# A nanobody interface with a DUF2442 protein

The target is a DUF2442 domain-containing protein from Bacteroidota, and the sequence used may be a single domain of it. Its binding site combines exposed strands with an adjoining helix and a cluster of aromatic side chains.

Target sequence: MPLTSTRKQEKKVKVTFANGLLFVEKADGKQQAFPLEWFPKLMNATDEEREDWEQTDKGIRFNKLDLKVDL

Starting nanobody (VHH): QVQLVESGGALVQPGGSLRLSCAASGFTVSSQFMRWYRQAPGKEREWVAAIDKDGGRTTYEDSVKGRFTISRDDARNTVYLQMNSLKPEDTAVYYCAAITLDDDDDENTVSIRFHWGQGTQVTVSS

Backbone model:
Amino acid sequence: MPLTSTRKQEKKVKVTFANGLLFVEKADGKQQAFPLEWFPKLMNATDEEREDWEQTDKGIRFNKLDLKVDL
Amino acid sequence: QVQLVESGGALVQPGGSLRLSCAASGFTVSSQFMRWYRQAPGKEREWVAAIDKDGGRTTYEDSVKGRFTISRDDARNTVYLQMNSLKPEDTAVYYCAAITLDDDDDENTVSIRFHWGQGTQVTVSS
């Protein structure tokens, strides 16, 4: 049986929330901070909604909120 | 063309004060999200202070709150950072940034663009 070699897809972006800010960290370690109030959907979101994100080719999508942030 | 030019960085003693200036051209500072960032040697560039468009609401990173004040002079198209009670840990290159939120046809998308200046060095040392 052939072994399937699968390279682990590593997220190139990290998203965190702290102190009323949205932090986005790229794979090169560069971090950007944005006031959460710039994103009304995120400001009013639950922790679950904020945590349900994925990387896109242009940035981040928050799936439950139907919100894309292009960087 | 958007252009930002920072000035006012200097060597100061701990407890001293400085005012940084960010002269803008190619846009009106009151119409954009304007922020100050700083980058200490060997560290990532970090947010320091922000002034919102139009109404001018200000926000600050916790370590500078009460010591730093961001302000705007629309007649001179310039953003300022007044820095008081300076500490050695404030030593960094300070960058002005203009941040635009582009309107897209898709109302579910927020596009963010940064426009940076060249930076001005602040050194706090006895």

Nothing here has been measured: structures and outcomes alike are computed predictions. Residues are numbered sequentially along each chain, without an antibody numbering scheme.

In the starting complex, the binder's CDR3 pairs with a target strand, the backbones of N108, V110 and I112 hydrogen-bonding to those of target K68 and D70. Binder F33, I99 and L101 lie against target W38, while binder R35 and Y37 hydrogen-bond to the backbone of target A33. Each design is made from, and compared with, the best so far, called the parent.

## CDR1 and the aromatic cluster

For the binder carrying F33Y and I99A, predicted association is favored over the starting design. In CDR1, Y33 keeps the phenylalanine's contact with target W38 and adds P35, whereas the small A99 in CDR3 nearly loses touch with W38. Binder I112 now reaches that tryptophan, suggesting a repacking around its ring. Neither mutation can be credited separately, and both are carried forward.

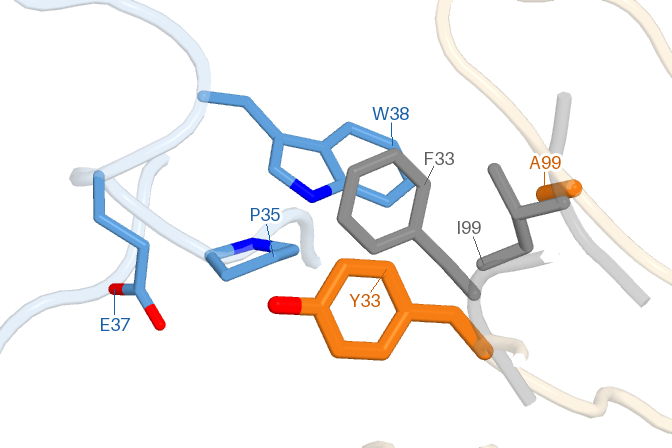
F33Y and I99A beside target P35, E37 and W38, with old side chains in gray, new ones in orange and target residues in blue. The close-ups each come from a single predicted structure, whose polar contacts are dashed; the description keeps to bonds found in a majority of the models.

Introducing Y33F and S111M gives no appreciable shift in modelled binding, so the parent stays. The restored phenylalanine lies against target A33, F34, P35 and W38, while M111, like the serine, only grazes target D70. The tyrosine hydroxyl appears dispensable, although the mutations could offset each other.

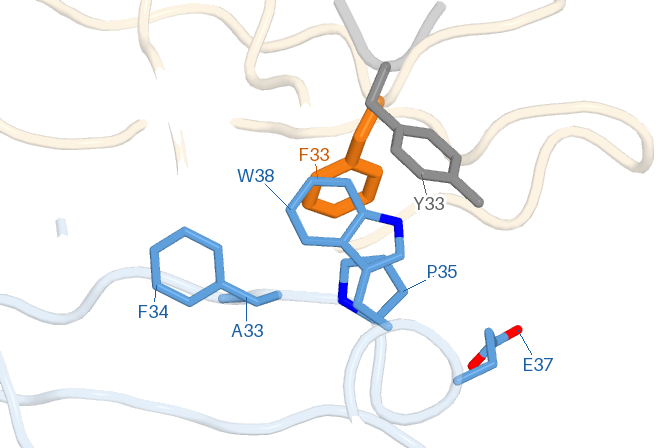
Y33F among target A33, F34, P35 and W38.

In silico, R35L with V110W should lower affinity. In the parent, R35 hydrogen-bonds to the backbone of target A33 and rests on F34, and V110 sits against target F39. The variant cannot be placed reliably. Leucine's side chain offers no hydrogen bond, and tryptophan may crowd the paired strands, so either could be responsible.

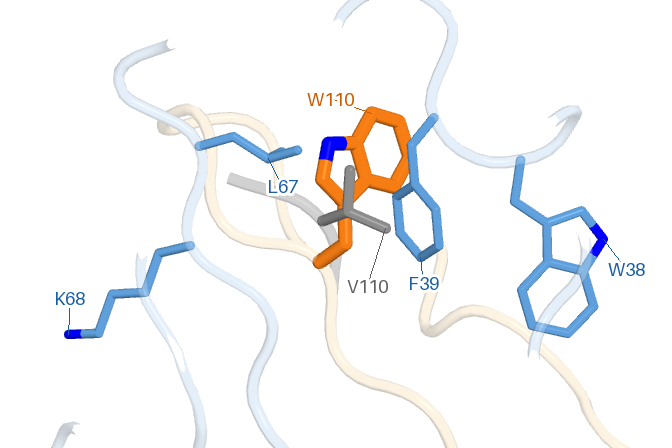
V110W near target W38, F39, L67 and K68.

The expectation for Y33W is that binding is essentially unchanged, and tyrosine is retained. The indole keeps target P35 but trades W38 for L21, while binder A99 moves into contact with W38. Position 33 seems to accept different aromatic rings, each settling somewhat differently.

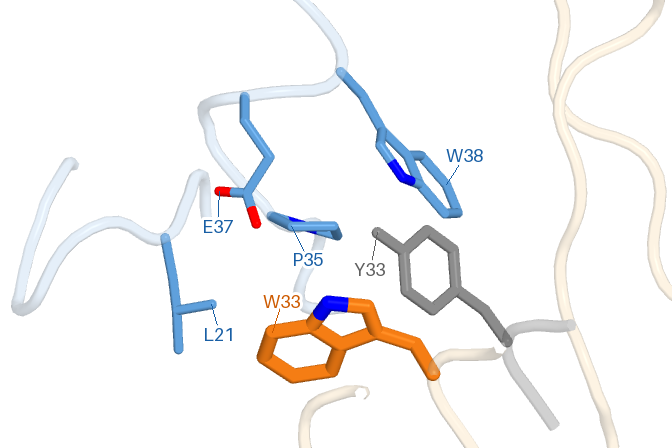
Y33W beside target L21, P35 and W38.

## The CDR3 strand and its surroundings

When the binder is changed by N108Y, no net effect on binding is predicted. The asparagine's hydrogen bond to target K41 gives way to ring packing against D66, and the backbone bond to target K68 survives. One side-chain contact may compensate for the other. The mutation is not kept.

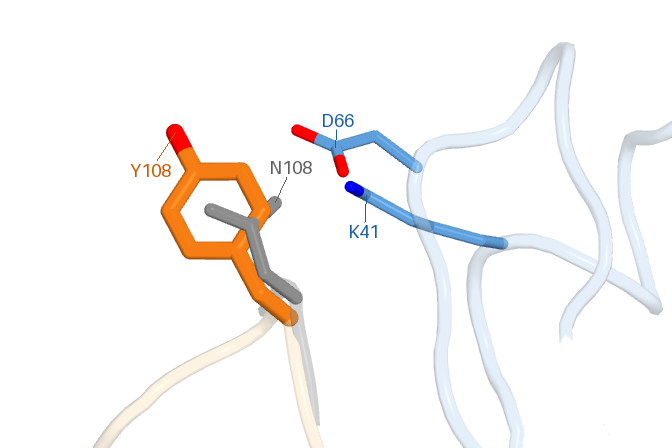
N108Y with target K41 and D66.

With E107D and V110D, computed association is strongly disfavored relative to the parent. No dependable complex emerges to show what becomes of the backbone bond from binder E107 to target K41. E107D merely shortens an acid, but V110D puts a charge where valine meets target F39, near the acidic D70. The cost of burying that carboxylate is the likelier explanation, though it is not isolated.

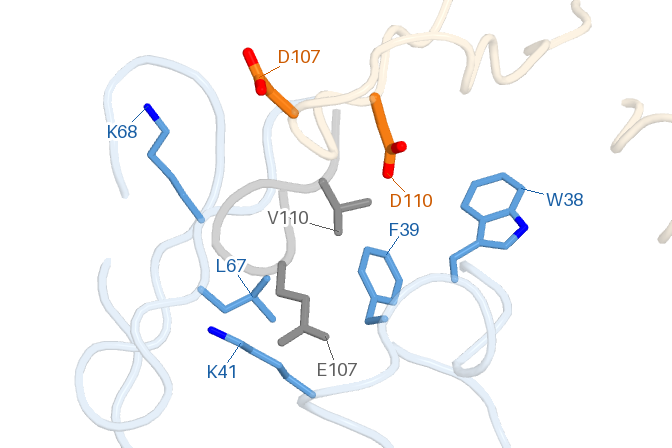
E107D and V110D on the parent's pose, near target F39, K41 and K68.

Introducing R35K and I112N brings a steep decline in predicted binding, with no well-defined bound arrangement. The parent's I112 nestles among target F34, W38 and L71, a nonpolar pocket that would probably repay an amide poorly for its lost water. Lysine preserves the charge at binder position 35 but may not reproduce arginine's bond to target A33.

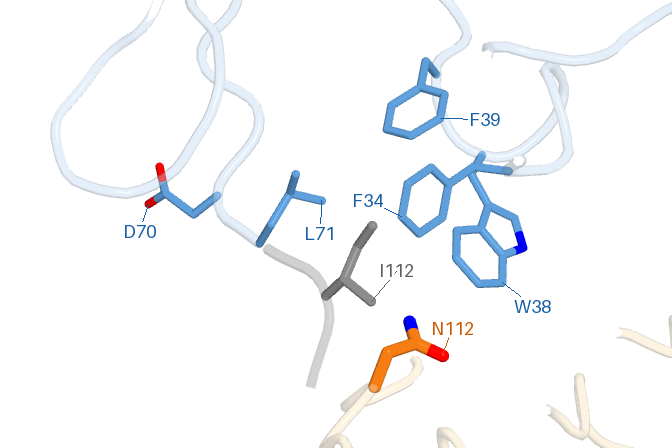
I112N on the parent's pose, among target F34, W38, F39 and L71.

By calculation, R57P with S111F should reduce affinity. R57 in CDR2 only brushes target N19, G20, L21 and E37, and proline makes no lasting contact. F111 leans on target D70 more than serine does, while binder W47 loses target A33. Proline may distort CDR2, or the phenyl ring may be a poor neighbor for an acid; the contacts do not decide.

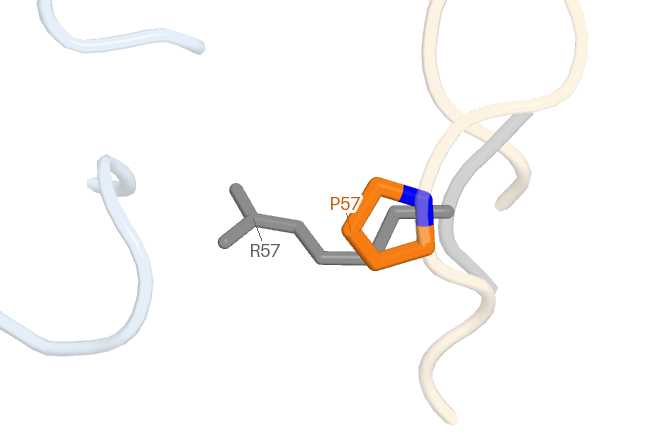
R57P, with the parent laid onto the new pose and no target residue close enough to draw.

L101E with F114R is expected to weaken binding greatly, and the variant's position on the target is uncertain. In the parent, L101 covers target W38 and F114 lightly touches target Q32 and F34. Both mutations bring charge to the rim of the aromatic cluster, which plausibly prefers nonpolar partners.

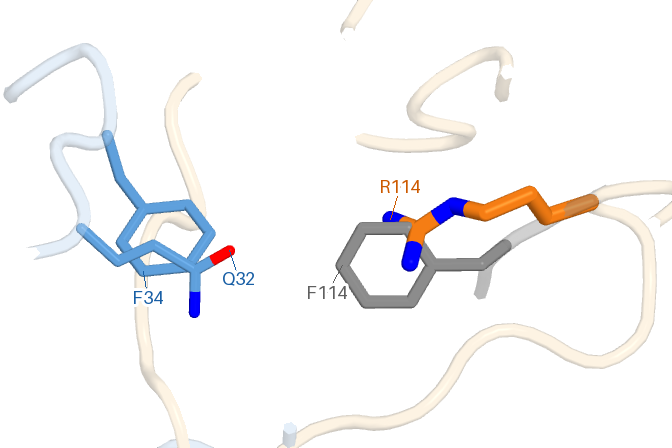
F114R on the parent's pose, beside target Q32 and F34.

The binder is next changed by V110I and I112P, and the predicted consequence is impaired binding. Both parent residues pair with the target backbone, V110 at K68 and D70, and I112 at D70. Proline has no amide hydrogen and fits poorly in a strand, so it may break this pairing. Without a trustworthy complex, the effect of the larger I110 remains unclear.

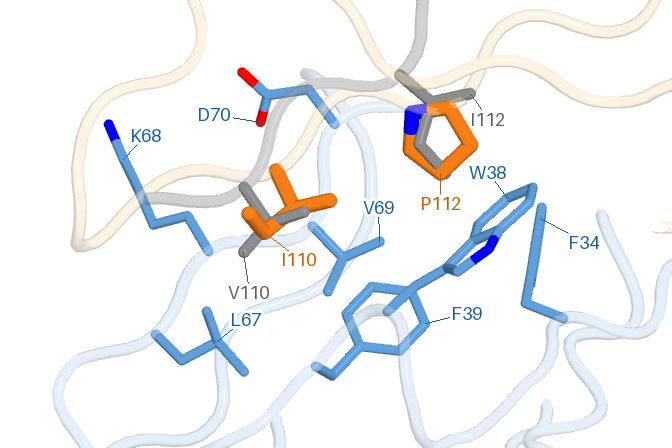
V110I and I112P near target F34, F39, K68 and D70.

For the design carrying V110T and I112R, modelled association is heavily disfavored, and no convincing placement is found. Threonine keeps valine's shape but would present a hydroxyl near target F39. Arginine would bring a long, charged chain to the pocket that isoleucine fills. Both probably erode the nonpolar face of the strand.

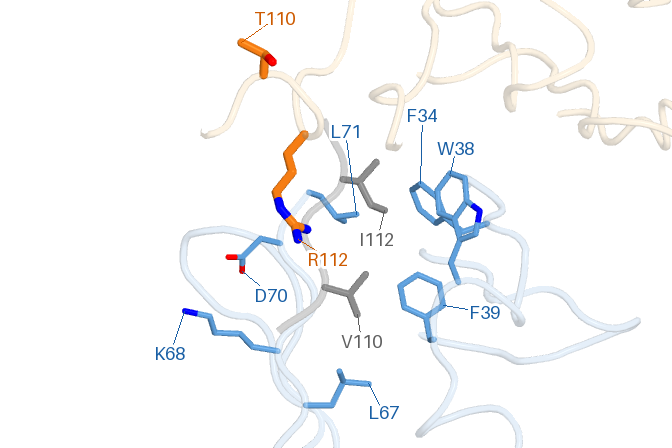
V110T and I112R on the parent's pose, near target F34, W38, F39 and L71.

Introducing S111D alone produces a sharp fall in predicted binding and leaves the complex unresolved. Serine scarcely touches target D70, but an aspartate here would set one negative charge beside another. Repulsion is a reasonable inference, since designs with the bulkier, neutral methionine or phenylalanine still dock. Even a position with little contact can restrict charge.

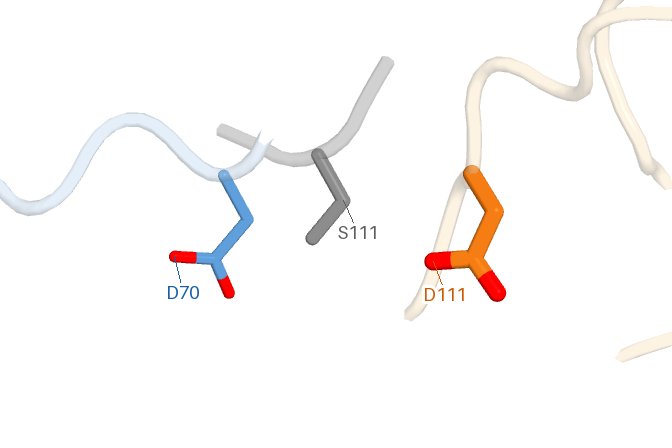
S111D on the parent's pose, beside target D70.

## The surface around target F34 and W38

In the model, I112H should lower affinity substantially, and no reliable binding geometry remains. As a single mutation, it shows that position 112 matters in its own right. A flat, polar imidazole is probably a poor substitute for branched hydrocarbon against target F34, W38 and L71.

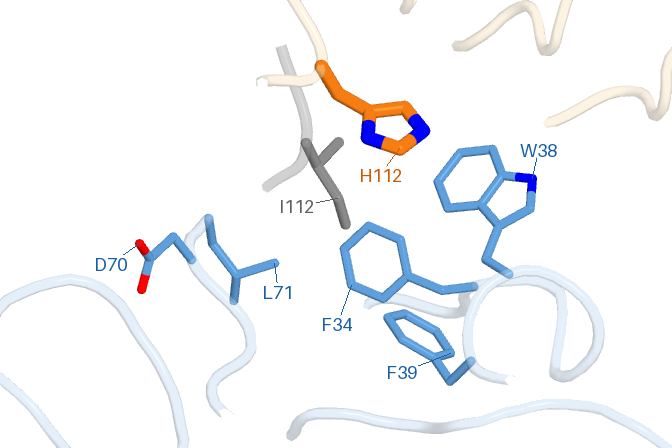
I112H on the parent's pose, among target F34, W38, F39 and L71.

The prediction for Y33T is weaker binding, with the binder's placement in doubt. Threonine is presumably too short to span target P35 and W38 as tyrosine does. Given that phenylalanine and tryptophan are tolerated, the useful feature appears to be a broad ring.

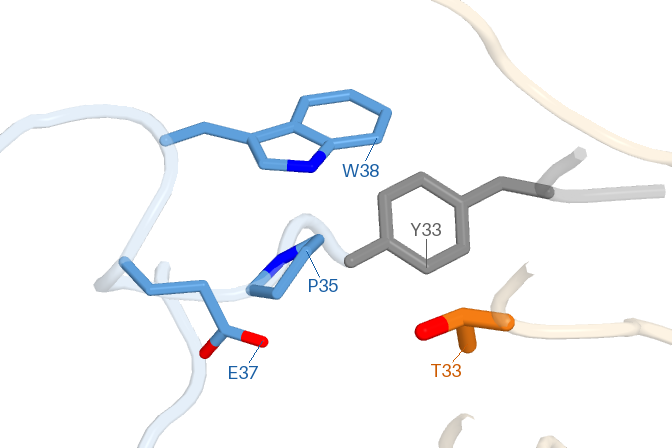
Y33T beside target P35, E37 and W38.

Changing the binder by E107Q and I112R leads to severe impairment of computed binding, and the new contacts cannot be assigned. E107 bonds to target K41 through its backbone, which glutamine could also do, although the negative charge is lost. Arginine at 112 has now fared badly alongside different mutations, which points to a mismatch with the nonpolar pocket.

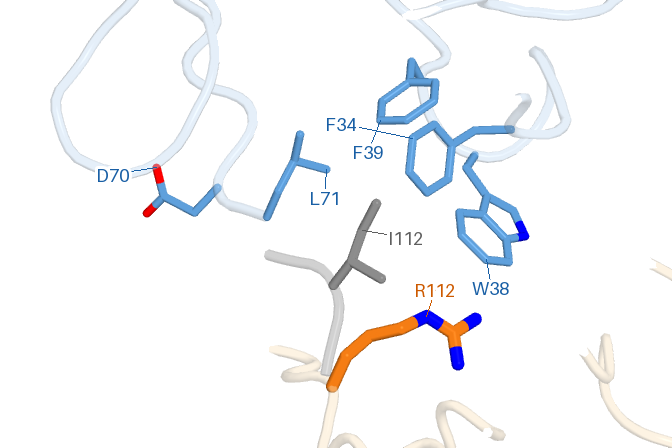
I112R on the parent's pose, among target F34, W38, F39 and L71.

With I112M, predicted association is disfavored relative to the parent, and the model settles on no clear complex. Methionine is nonpolar and costs less than histidine does. Its flexible, unbranched chain may nevertheless fit target F34, W38 and L71 less well than isoleucine, implying that shape counts as well as hydrophobicity.

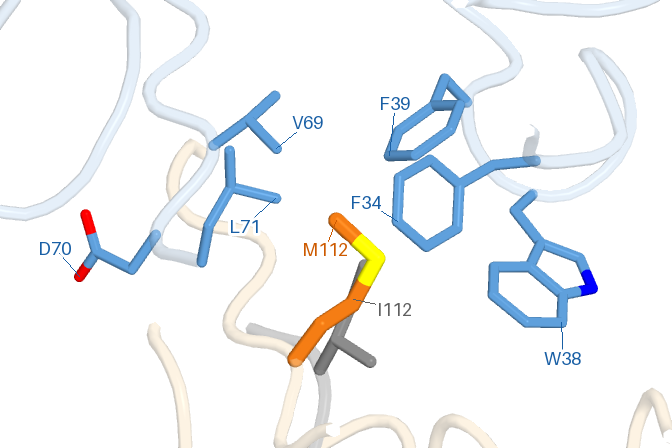
I112M among target F34, W38, F39, V69 and L71.

Introducing R35H and I112L yields a large improvement in predicted binding, and this design becomes the parent. L112 keeps isoleucine's contacts with target F34, W38 and L71 and its backbone bond to D70, and also reaches F39 and V69. H35 preserves the bond to the backbone of target A33 and rests on A33 instead of F34.

The binder also shifts on the target. Its framework Y37 leaves target Q32 to lie against Q31 and hydrogen-bond to the backbones of Q31 and A33, while binder W47 loses A33. Leucine, branching farther from the backbone, may fill the pocket better, and the shorter histidine may let the framework reseat. Their contributions cannot be separated.

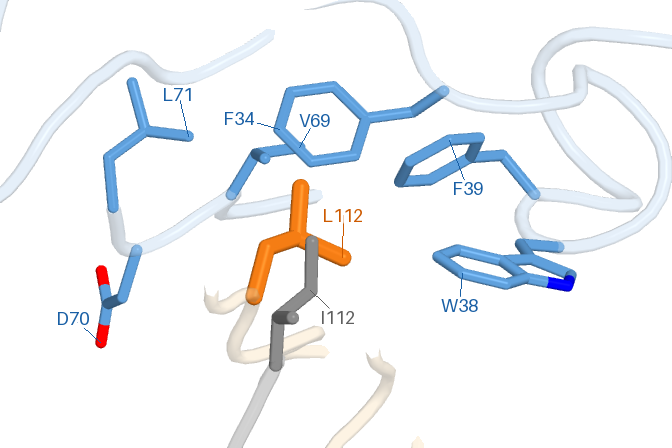
I112L among target F34, W38, F39, V69 and L71.

In silico, S111H with L112I should decrease affinity relative to the new parent. H111 gains a hydrogen bond and packing with target D70, but the restored isoleucine loses target V69. In the framework, Y37, R45 and W47 lose packing against target Q31, K30 and N19, respectively, while binder E44 meets target G29. The result fits a preference for leucine without proving it, and shows that an added hydrogen bond need not improve a design.

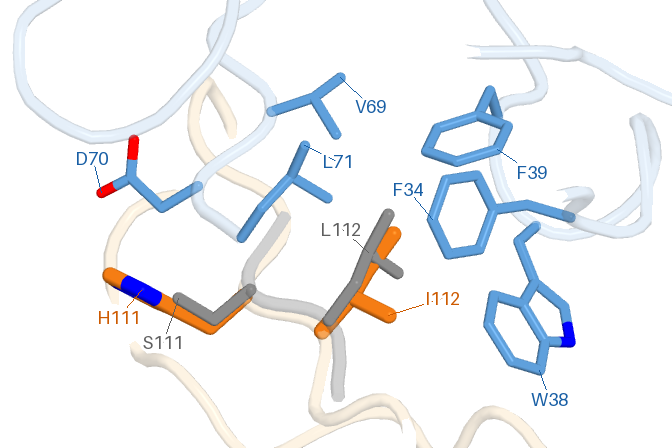
S111H and L112I near target F34, W38, V69 and D70.

## The edge of CDR1

Q32Y is expected to strengthen binding, and it is kept. Neither glutamine nor tyrosine at this binder position holds a persistent contact with the target, so the contacts do not explain the gain. An influence on the loop that presents Y33 is possible but speculative.

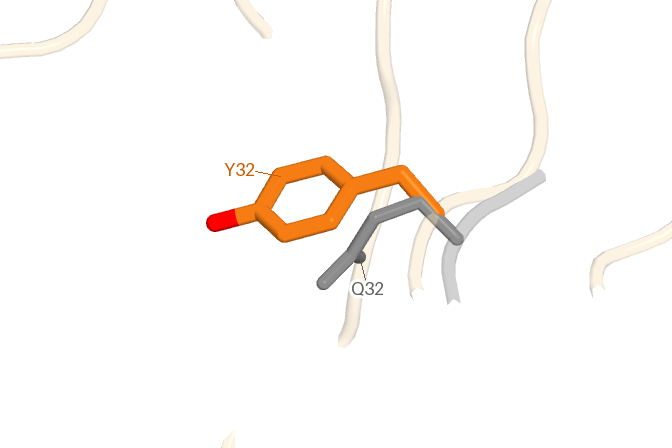
Q32Y in the binder, with no target residue close enough to draw.

## The interface as a whole

The best design carries Q32Y, F33Y, R35H, I99A and I112L. Its predicted binding is far better than that of the start, and its interface is modelled with confidence.

Final sequence: QVQLVESGGALVQPGGSLRLSCAASGFTVSSYYMHWYRQAPGKEREWVAAIDKDGGRTTYEDSVKGRFTISRDDARNTVYLQMNSLKPEDTAVYYCAAATLDDDDDENTVSLRFHWGQGTQVTVSS

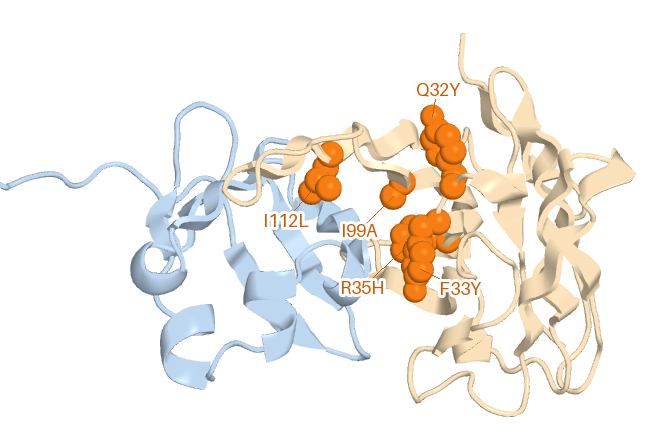
The final complex, with the target in pale blue, the binder in pale orange and side chains that differ from the start as orange spheres.

The predictions favor a CDR3 strand whose backbone pairs with target K68 and D70 and whose nonpolar side chains face the aromatic cluster. Binder position 112 does best with a branched aliphatic residue, leucine in the best design. Valine at 110 covers target F39, and L101 and F114 flank the cluster, although these positions are changed only in combination with others. Position 108 accepts asparagine or tyrosine.

In CDR1, the predictions favor an aromatic ring at 33 over target P35, tyrosine at 32, and a side chain at 35 that can hydrogen-bond to the backbone of target A33, with histidine alongside L112 the best pairing tried. Framework Y37 and W47 extend the interface, the first along the target backbone and the second over target N19, L21 and F23. The changes to avoid are polar or charged residues facing the aromatic cluster, proline in the paired strand, a small side chain at 33, and an acid at 111 beside target D70.